Side-chain changes in a minibinder against a GntR family regulator

The starting design was a helical minibinder of 64 residues, modelled against a GntR family transcriptional regulator from Verrucomicrobiota. All structures were computed, and every statement about binding rests on an assessment of those predicted interfaces rather than on measurement.

Target sequence: MLLHLNPQSGLPLYRQMLRQIQERIAGGQLKAGEQLPSVRELSASLGVNPLTVAKVYQLLERDGTVETRRGQGTFVAAGKKPLAPAAQGRLLQPAVDQVVGEALHLGLPLSELQRLIEKTYADKSR

Starting design: MKVSDAEFDRVAIRFARIAQRIKEEGGDPADLRRVLGAFERFKKSPDEVAYWDEVDAVESEFEQ

Here is the predicted structure of the unmutated complex.
């Protein structure tokens, strides 16, 4: 599982991880019943303290997003479905508001913002 | 002898839960340090019986 952590963002790493895992579930990249990487594996891959990963998994389990199966690991909870596109859009709205606001402050035309979004989406979709 | 990823995860998740509860309930900072220290020792040598005894003691004290 590839997560994009920024220690300089001012947001604690566990909050970044929590959000990105929830986004992958909401977008259907992690499906109901799918196994998450082990704490040991994910912490080694990301270079973070295992307790940070464990905290993320504990918080996800507490809110019913994942479940831990004794002797097997941690899995996306049964019945989790991708959000509908409208709900996915609402989840992204704060980020969109920020980007649009910055573009307006810079005087960047909407057509240029759209082009940047299309290019970025294509680059990250590979 | 070797700790499986699933057993490591069980301990890590349980210790994270205990630590979070102590913080949320305004618990004794010494208890928090003891819990985190026990996990750090376990993390370094998860195959040693002494650290499993320590893990069991922490779980018993804080999880009832």
């Amino acid at each position: 599982m590839l997560l994009h952590l920024n220690p300089q963002s001012g947001l604690p790493l566990y909050r970044q991880m929590l959000r990105q895992i929830q986004e992958r579930i909401a977008g259907g990249q992690l499906k109901a019943g799918e196994q998450l990487p082990s704490v040991r594996e994910l912490s080694a891959s990301l270079g973070v303290n295992p307790l940070t990963v464990a905290k993320v998994y504990q918080l996800l389990e507490r809110d019913g997003t994942v479940e831990t199966r004794r002797g097997q690991g941690t899995f996306v909870a049964a019945g989790k479905k991708p959000l509908a596109p409208a709900a996915q859009g609402r989840l992204l709205q704060p980020a969109v508001d920020q980007v649009v606001g910055e573009a307006l402050h810079l005087g960047l035309p909407l057509s240029e913002l759209q082009r940047l979004i299309e290019k970025t989406y294509a680059d990250k979709s590979r | 002898m070797k700790v499986s990823d699933a057993e490591f995860d069980r301990v890590a998740i349980r210790f994270a839960r205990i630590a979070q509860r102590i913080k949320e309930e305004g618990g004794d900072p010494a208890d928090l340090r003891r819990v985190l220290g026990a996990f750090e020792r376990f993390k370094k040598s998860p195959d040693e019986v002494a650290y499993w005894d320590e893990v069991d003691a922490v779980e018993s004290e804080f999880e009832q």

The binder's first helix lay across the target. Its early residues, including Asp5, Phe8 and Asp9, met target Ser38, Val39 and Arg40. Further along, binder Ile13, Ala16 and Arg17 rested on the target helix bearing Ala54 to Gln58, while the binder's second helix reached target Asn49, Pro50 and Leu51. Each variant was compared with the reference, the best design up to that point. All changes were made in the binder.

1. Leucine was put in place of Phe8 and glutamate in place of Asp9, both in the first helix. Phe8 had packed against target Arg40 and Pro50, while Asp9 lay against target Ser38 and Val39 and hydrogen-bonded to the Val39 backbone. For this pair, predicted binding was lower. No reliable pose emerged, and either the lost ring or the longer acid could have been responsible.

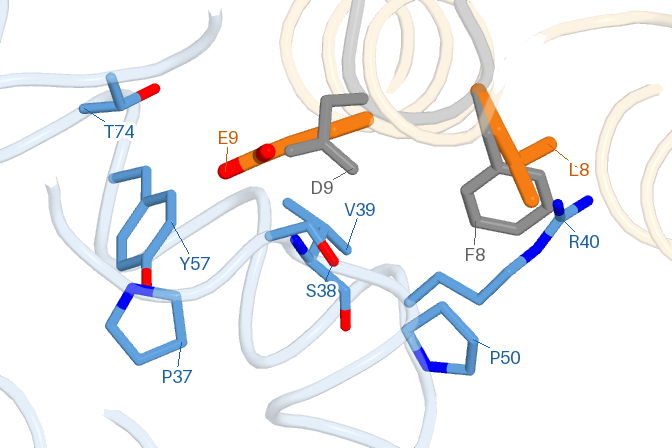
Leu8 and Glu9 laid onto the reference pose near target Ser38, Val39, Arg40 and Pro50, with old side chains gray, new ones orange and target residues blue. These views use one predicted model apiece and draw its polar contacts as dashes; the discussion ignores those that don't recur across predictions.

2. Tyrosine took the place of Arg10 in the first helix, and glutamate that of Val49 in the third. Neither old residue had touched the target consistently. Owing to these changes, the modelled complex strengthened, and the variant became the reference. Tyr10 packed against target Arg70, while Glu49 made no steady contact. Binder Glu7 gained a salt bridge to Arg70, Ser4 a backbone hydrogen bond to target Arg40, and Phe8 contact with target Val39. An aromatic ring plausibly suited Arg70 better than another positive charge, although the changes were not separated.

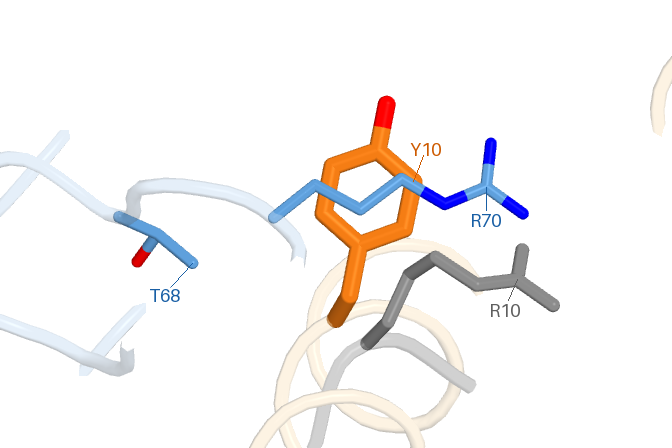
Tyrosine in place of Arg10, beside target Thr68 and Arg70.

3. Glutamine was put in place of Asp9, the partner of target Ser38 and the Val39 backbone. Under this change, predicted binding was far worse, and the binder could not be placed with confidence. A short carboxylate accepts hydrogen bonds from backbone amides well, and the longer, neutral side chain probably could not match it.

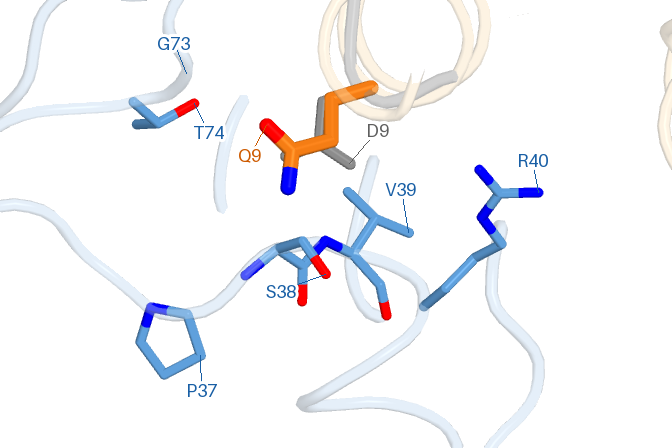
Glutamine in place of Asp9, laid onto the reference pose near target Ser38, Val39 and Arg40.

4. Arginine returned in place of Tyr10, which had rested on target Arg70, and glutamate replaced Gly37, a second-helix residue without steady target contact. The models pointed to a probable loss in affinity. Neither new residue engaged the target, and the contacts gained in variant 2 disappeared. Because Glu49 was still present, this favored tyrosine as the source of the earlier gain, though Glu37 may have carried its own cost.

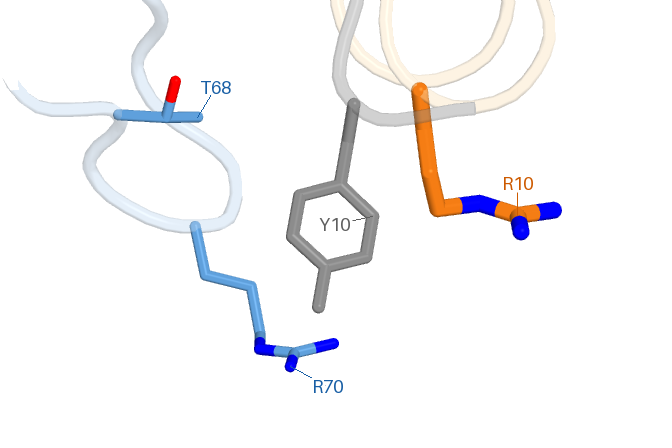
Arginine in place of Tyr10, beside target Thr68 and Arg70.

5. Phenylalanine was put in place of Met1, in the opening loop, and threonine in place of Asp9. Met1 had no regular partner, whereas Asp9 held target Ser38 and Val39. For these changes, computed binding was far lower, with no dependable pose. Loss of the aspartate was the likelier cause, given variant 3, but Phe1 was not tested alone.

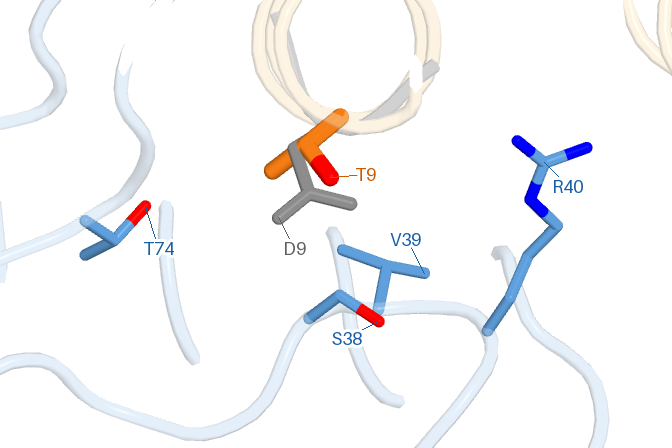
Threonine in place of Asp9, laid onto the reference pose near target Ser38, Val39 and Arg40.

6. Aspartate was put in place of Glu40, a second-helix residue that only grazed target Asn49 in the reference. With the shorter acid, the predicted complex held about as well as before, and the reference was unchanged. Asp40 made no steady contact, suggesting that the touch on Asn49 had contributed little.

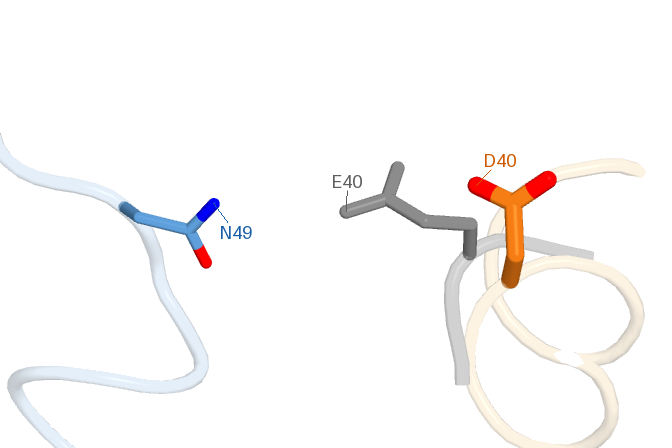
Aspartate in place of Glu40, near target Asn49.

7. Arginine was put in place of Glu24, which formed a salt bridge from the first helix to target Arg62. Under this charge reversal, modelled binding was worse, and the pose became uncertain. The change probably turned an attraction into a repulsion between arginines.

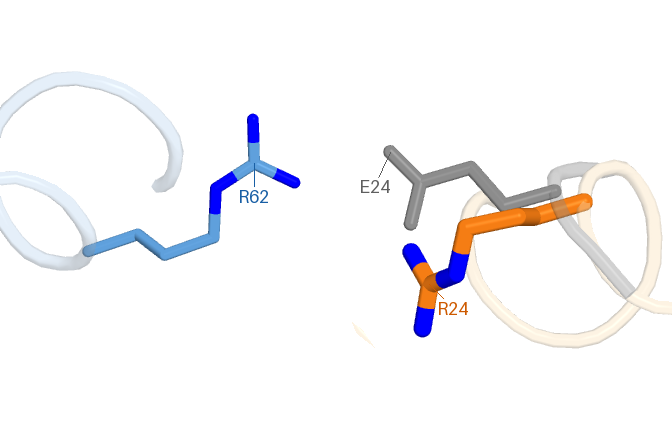
Arginine in place of Glu24, near target Arg62.

8. Glycine was put in place of Ala12, a first-helix residue in light contact with target Leu51 and Ala54. The prediction was a likely drop in affinity. Gly12 still brushed both residues, but binder Ser4 lost its backbone hydrogen bond to target Arg40. Glycine's flexibility may have loosened the helix that carried most of the interface.

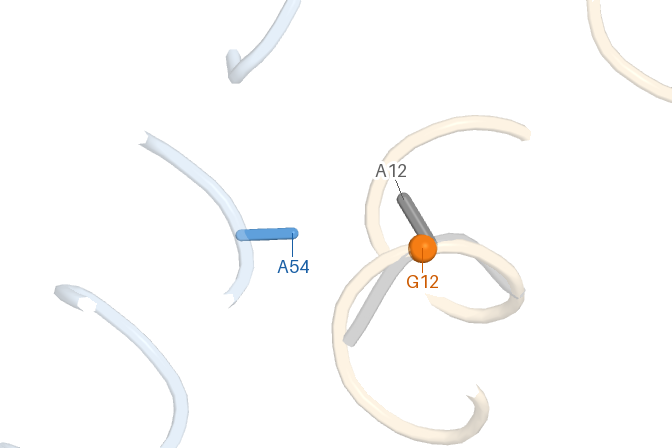
Glycine in place of Ala12, near target Ala54.

9. Tyrosine was put in place of Asp5, which lay against target Ser38 and formed a salt bridge with target Arg40, while also sitting near the like charge of target Glu41. For this change, predicted binding was far lower, and no reliable pose was found. Losing the salt bridge and adding bulk apparently outweighed any relief from repulsion.

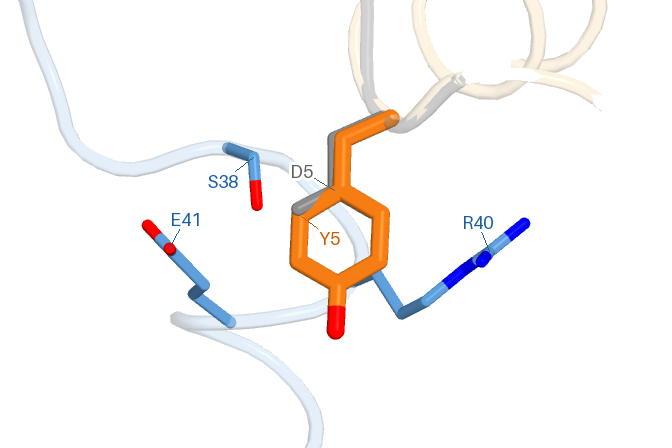
Tyrosine in place of Asp5, near target Ser38, Arg40 and Glu41.

10. Tyrosine was put in place of Phe39, which packed from the second helix against target Pro50 and Leu51. Owing to the added hydroxyl, the computed complex weakened. Tyr39 kept Leu51 but lost Pro50, while binder Ala16 gained contact with target Gln58. The polar group was probably ill suited to this hydrophobic patch.

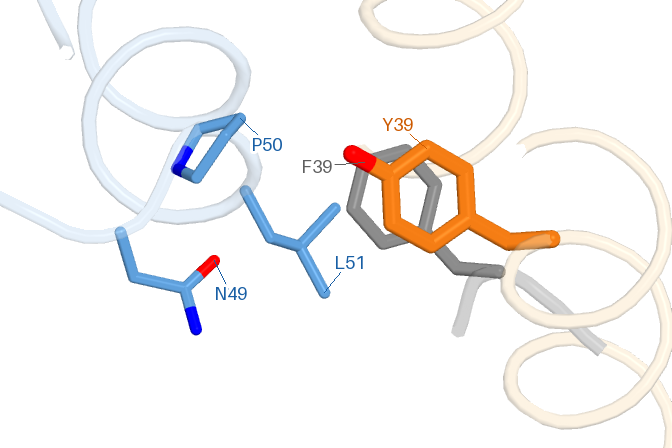
Tyrosine in place of Phe39, beside target Asn49, Pro50 and Leu51.

11. Glutamine was put in place of Phe8, whose ring sat against target Val39, Arg40 and Pro50. Under this change, predicted binding was far worse, and the binder had no well-defined position. A flexible polar side chain presumably could not cover the nonpolar surface as the ring had.

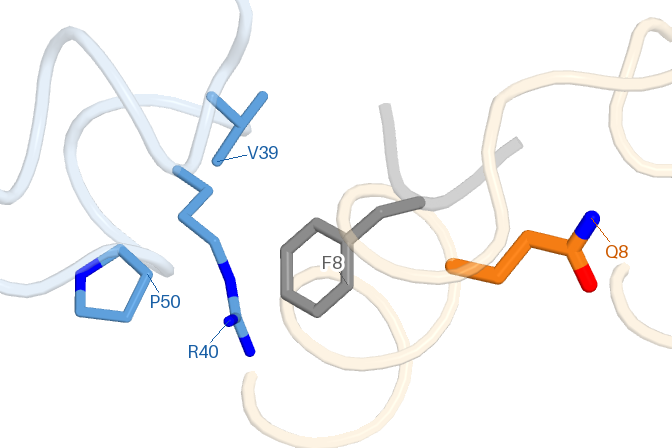
Glutamine in place of Phe8, near target Val39, Arg40 and Pro50.

12. Tryptophan was put in place of Phe8, at the same site on target Val39, Arg40 and Pro50. The computed result was a probable loss in affinity. Trp8 retained these partners, and binder Ile13, Phe15 and Ala16 gained contacts with target Val39, Leu51 and Gln58, respectively, but the hydrogen bond from binder Ser4 to Arg40 was lost. The larger ring may have shifted the helix into a poorer fit despite the added contacts.

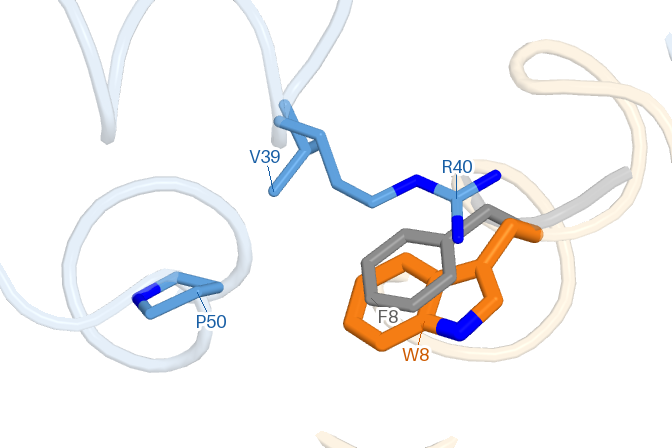
Tryptophan in place of Phe8, beside target Val39, Arg40 and Pro50.

13. Alanine was put in place of Lys43, a second-helix residue that leaned on target Pro50. For this change, predicted binding was higher, and it was carried into the reference. Ala43 had no steady partner, so new contacts did not explain the gain. Removing a flexible positive side chain near a target surface rich in basic residues may have helped.

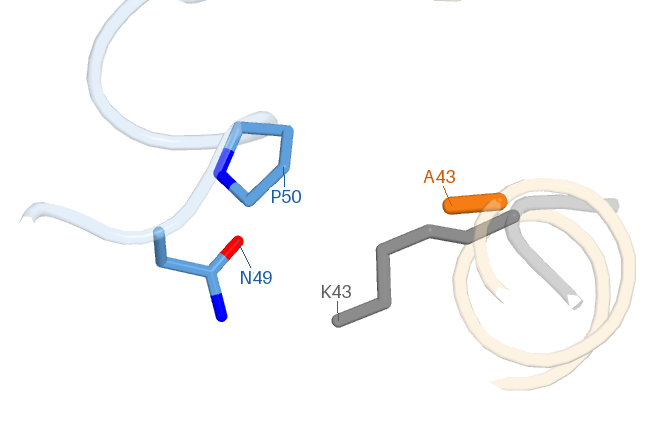
Alanine in place of Lys43, near target Asn49 and Pro50.

14. Histidine took the place of Asp5, and valine that of Phe39. Asp5 had engaged target Ser38 and Arg40, and Phe39 in this reference packed only against target Leu51. Owing to these changes, the modelled complex weakened greatly and yielded no trustworthy pose. The missing acid echoed variant 9, but valine's shorter reach could also have contributed.

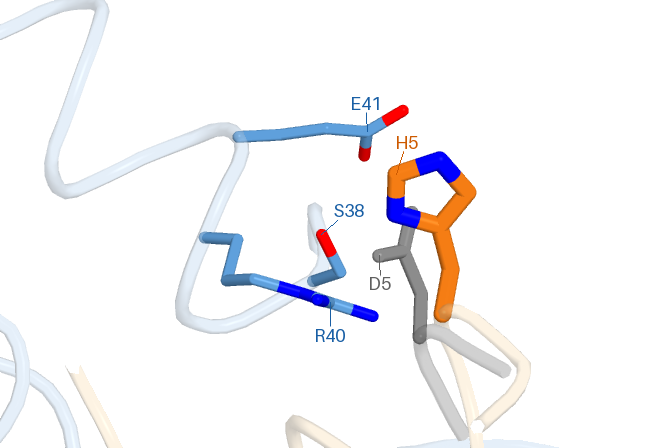
Histidine in place of Asp5, laid onto the reference pose near target Ser38, Arg40 and Glu41.

15. Tyrosine was put in place of Trp52 and alanine in place of Val55, both third-helix residues with no steady hold on the target. Under this pair, predicted binding was better, and both changes were kept. Tyr52 just reached target Arg70, while Ala55 had no regular contact. So light a touch explained little, and neither change could be credited alone.

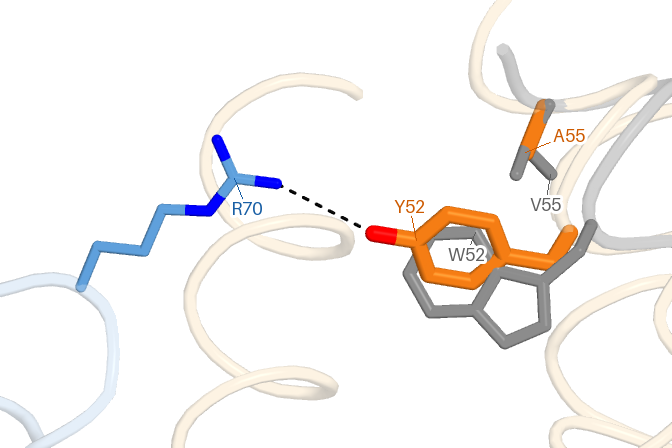
Tyrosine in place of Trp52 and alanine in place of Val55, with target Arg70.

16. Leucine was put in place of Glu59, another third-helix residue without a target partner. The models indicated a probable gain in affinity, and this variant became the reference. Leu59 stayed clear of the target, but binder Arg17 formed a salt bridge with target Glu61. The effect was presumably indirect, perhaps through the packing of the binder's own helices.

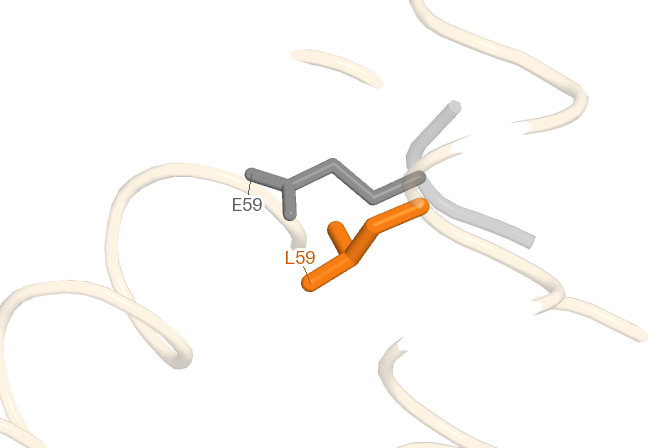
Leucine in place of Glu59, with no target residue close enough to be drawn.

17. Threonine was put in place of Asp9, the partner of target Ser38 and Val39, and isoleucine in place of Val11, a first-helix residue without steady contact. For these changes, computed binding was lower. Unlike in variant 5, a pose was retained: Thr9 kept the backbone hydrogen bond and packing at Val39 but lost Ser38. Binder Ala12 also reached Val39, while Ile11 found no partner. Threonine seemed only a partial substitute for aspartate, although Ile11 may have shared the cost.

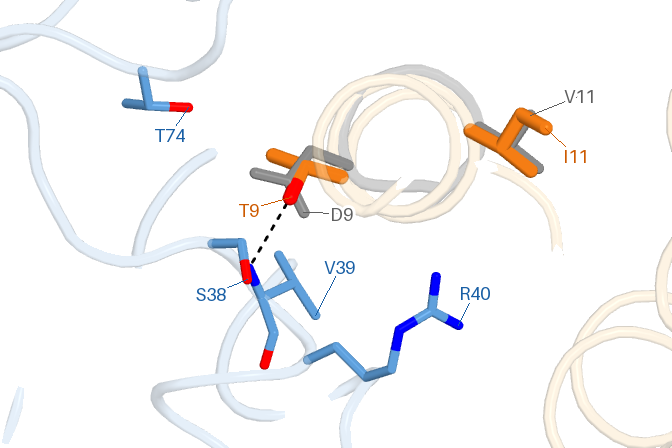
Threonine in place of Asp9 and isoleucine in place of Val11, with target Ser38, Val39 and Arg40.

18. Phenylalanine took the place of Ile13, and tyrosine that of Phe39. Ile13 had nestled among target Ala54, Tyr57, Gln58 and Thr68, and Phe39 again lay against target Pro50 and Leu51. Owing to this pair, the predicted complex weakened greatly. Phe13 kept the old partners, reached target Val39 and made a backbone hydrogen bond to Gln58, while Tyr39 lost Pro50. Binder Phe8, Ala16 and Arg17 lost their packing on target Val39, Lys55 and Gln58, respectively. Tyr39 had been unfavorable alone, and the bulkier Phe13 may have added to that by displacing its neighbors.

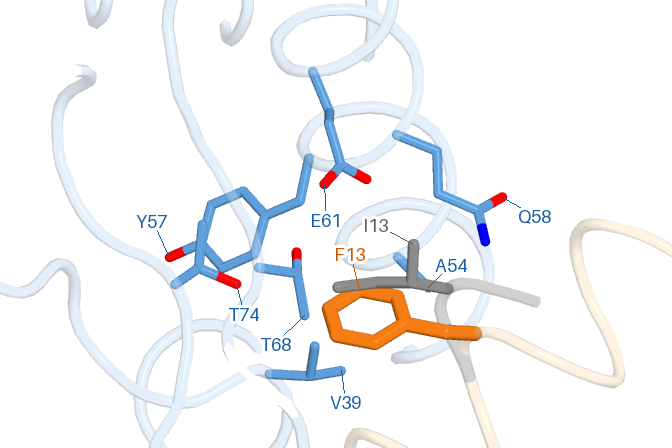
Phenylalanine in place of Ile13, among target Val39, Ala54, Tyr57, Gln58 and Thr68.

19. Glycine was put in place of Ala6 and aspartate in place of Ala16, both in the first helix. Ala6 had rested on target Gly71 and Gln72, and Ala16 on target Ala54 and Lys55. Under these changes, modelled binding was far worse. Gly6 traded its packing for a hydrogen bond between its backbone and that of Gly71, and Asp16 touched Lys55 and target Gln58 but lost Ala54. Binder Glu7 and Tyr51 gained packing on target Arg70 and Leu51, respectively, while binder Phe39 left Leu51 and Lys23 moved away from the like-charged Lys55. Both new residues favor helices less than alanine does, and a charge may have fitted poorly beside Ala54, but their effects were not separated.

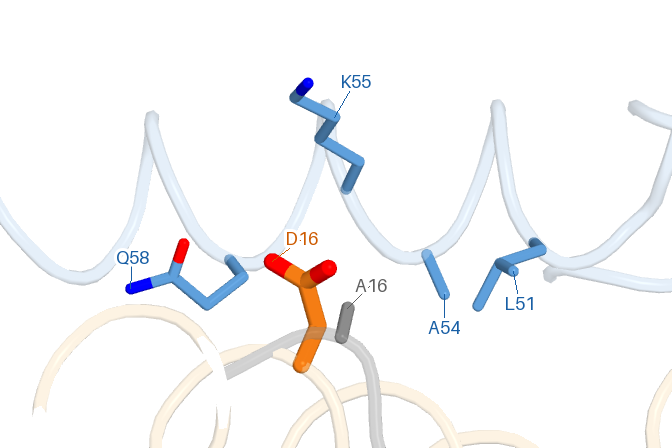
Aspartate in place of Ala16, near target Leu51, Ala54, Lys55 and Gln58.

The best design was variant 16, which carried Tyr10, Ala43, Glu49, Tyr52, Ala55 and Leu59. Its interface was modelled with confidence, and its predicted binding was far better than that of the starting design.

Final sequence: MKVSDAEFDYVAIRFARIAQRIKEEGGDPADLRRVLGAFERFAKSPDEEAYYDEADAVLSEFEQ

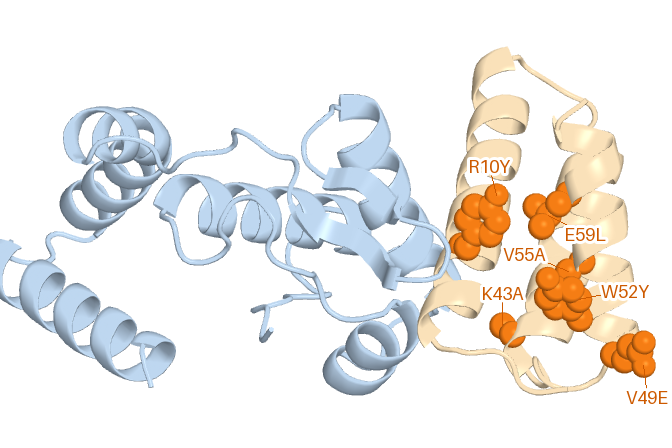
The whole final complex, with the target pale blue, the binder pale orange and side chains that differ from the start shown as orange spheres.

The predictions favored a binder whose first helix held target Ser38, Val39 and Arg40 with short acids at positions 5 and 9 and a phenylalanine at 8. Further along, they favored tyrosine at 10, with Glu7, against target Arg70, and compact nonpolar residues (Ala12, Ile13 and Ala16) on the target helix around Ala54. Binder Glu24 and Arg17 supplied opposite charges for target Arg62 and Glu61. In the second helix, phenylalanine at 39 suited target Pro50 and Leu51, and alanine was preferred to lysine at 43. The third helix offered predicted gains with almost no direct contact.

The models argued against replacing either aspartate, placing a positive charge opposite target Arg62, introducing glycine into the first helix, or making the ring at 8 or 39 larger or more polar. Extra contacts from a bulkier side chain did not by themselves improve predicted binding.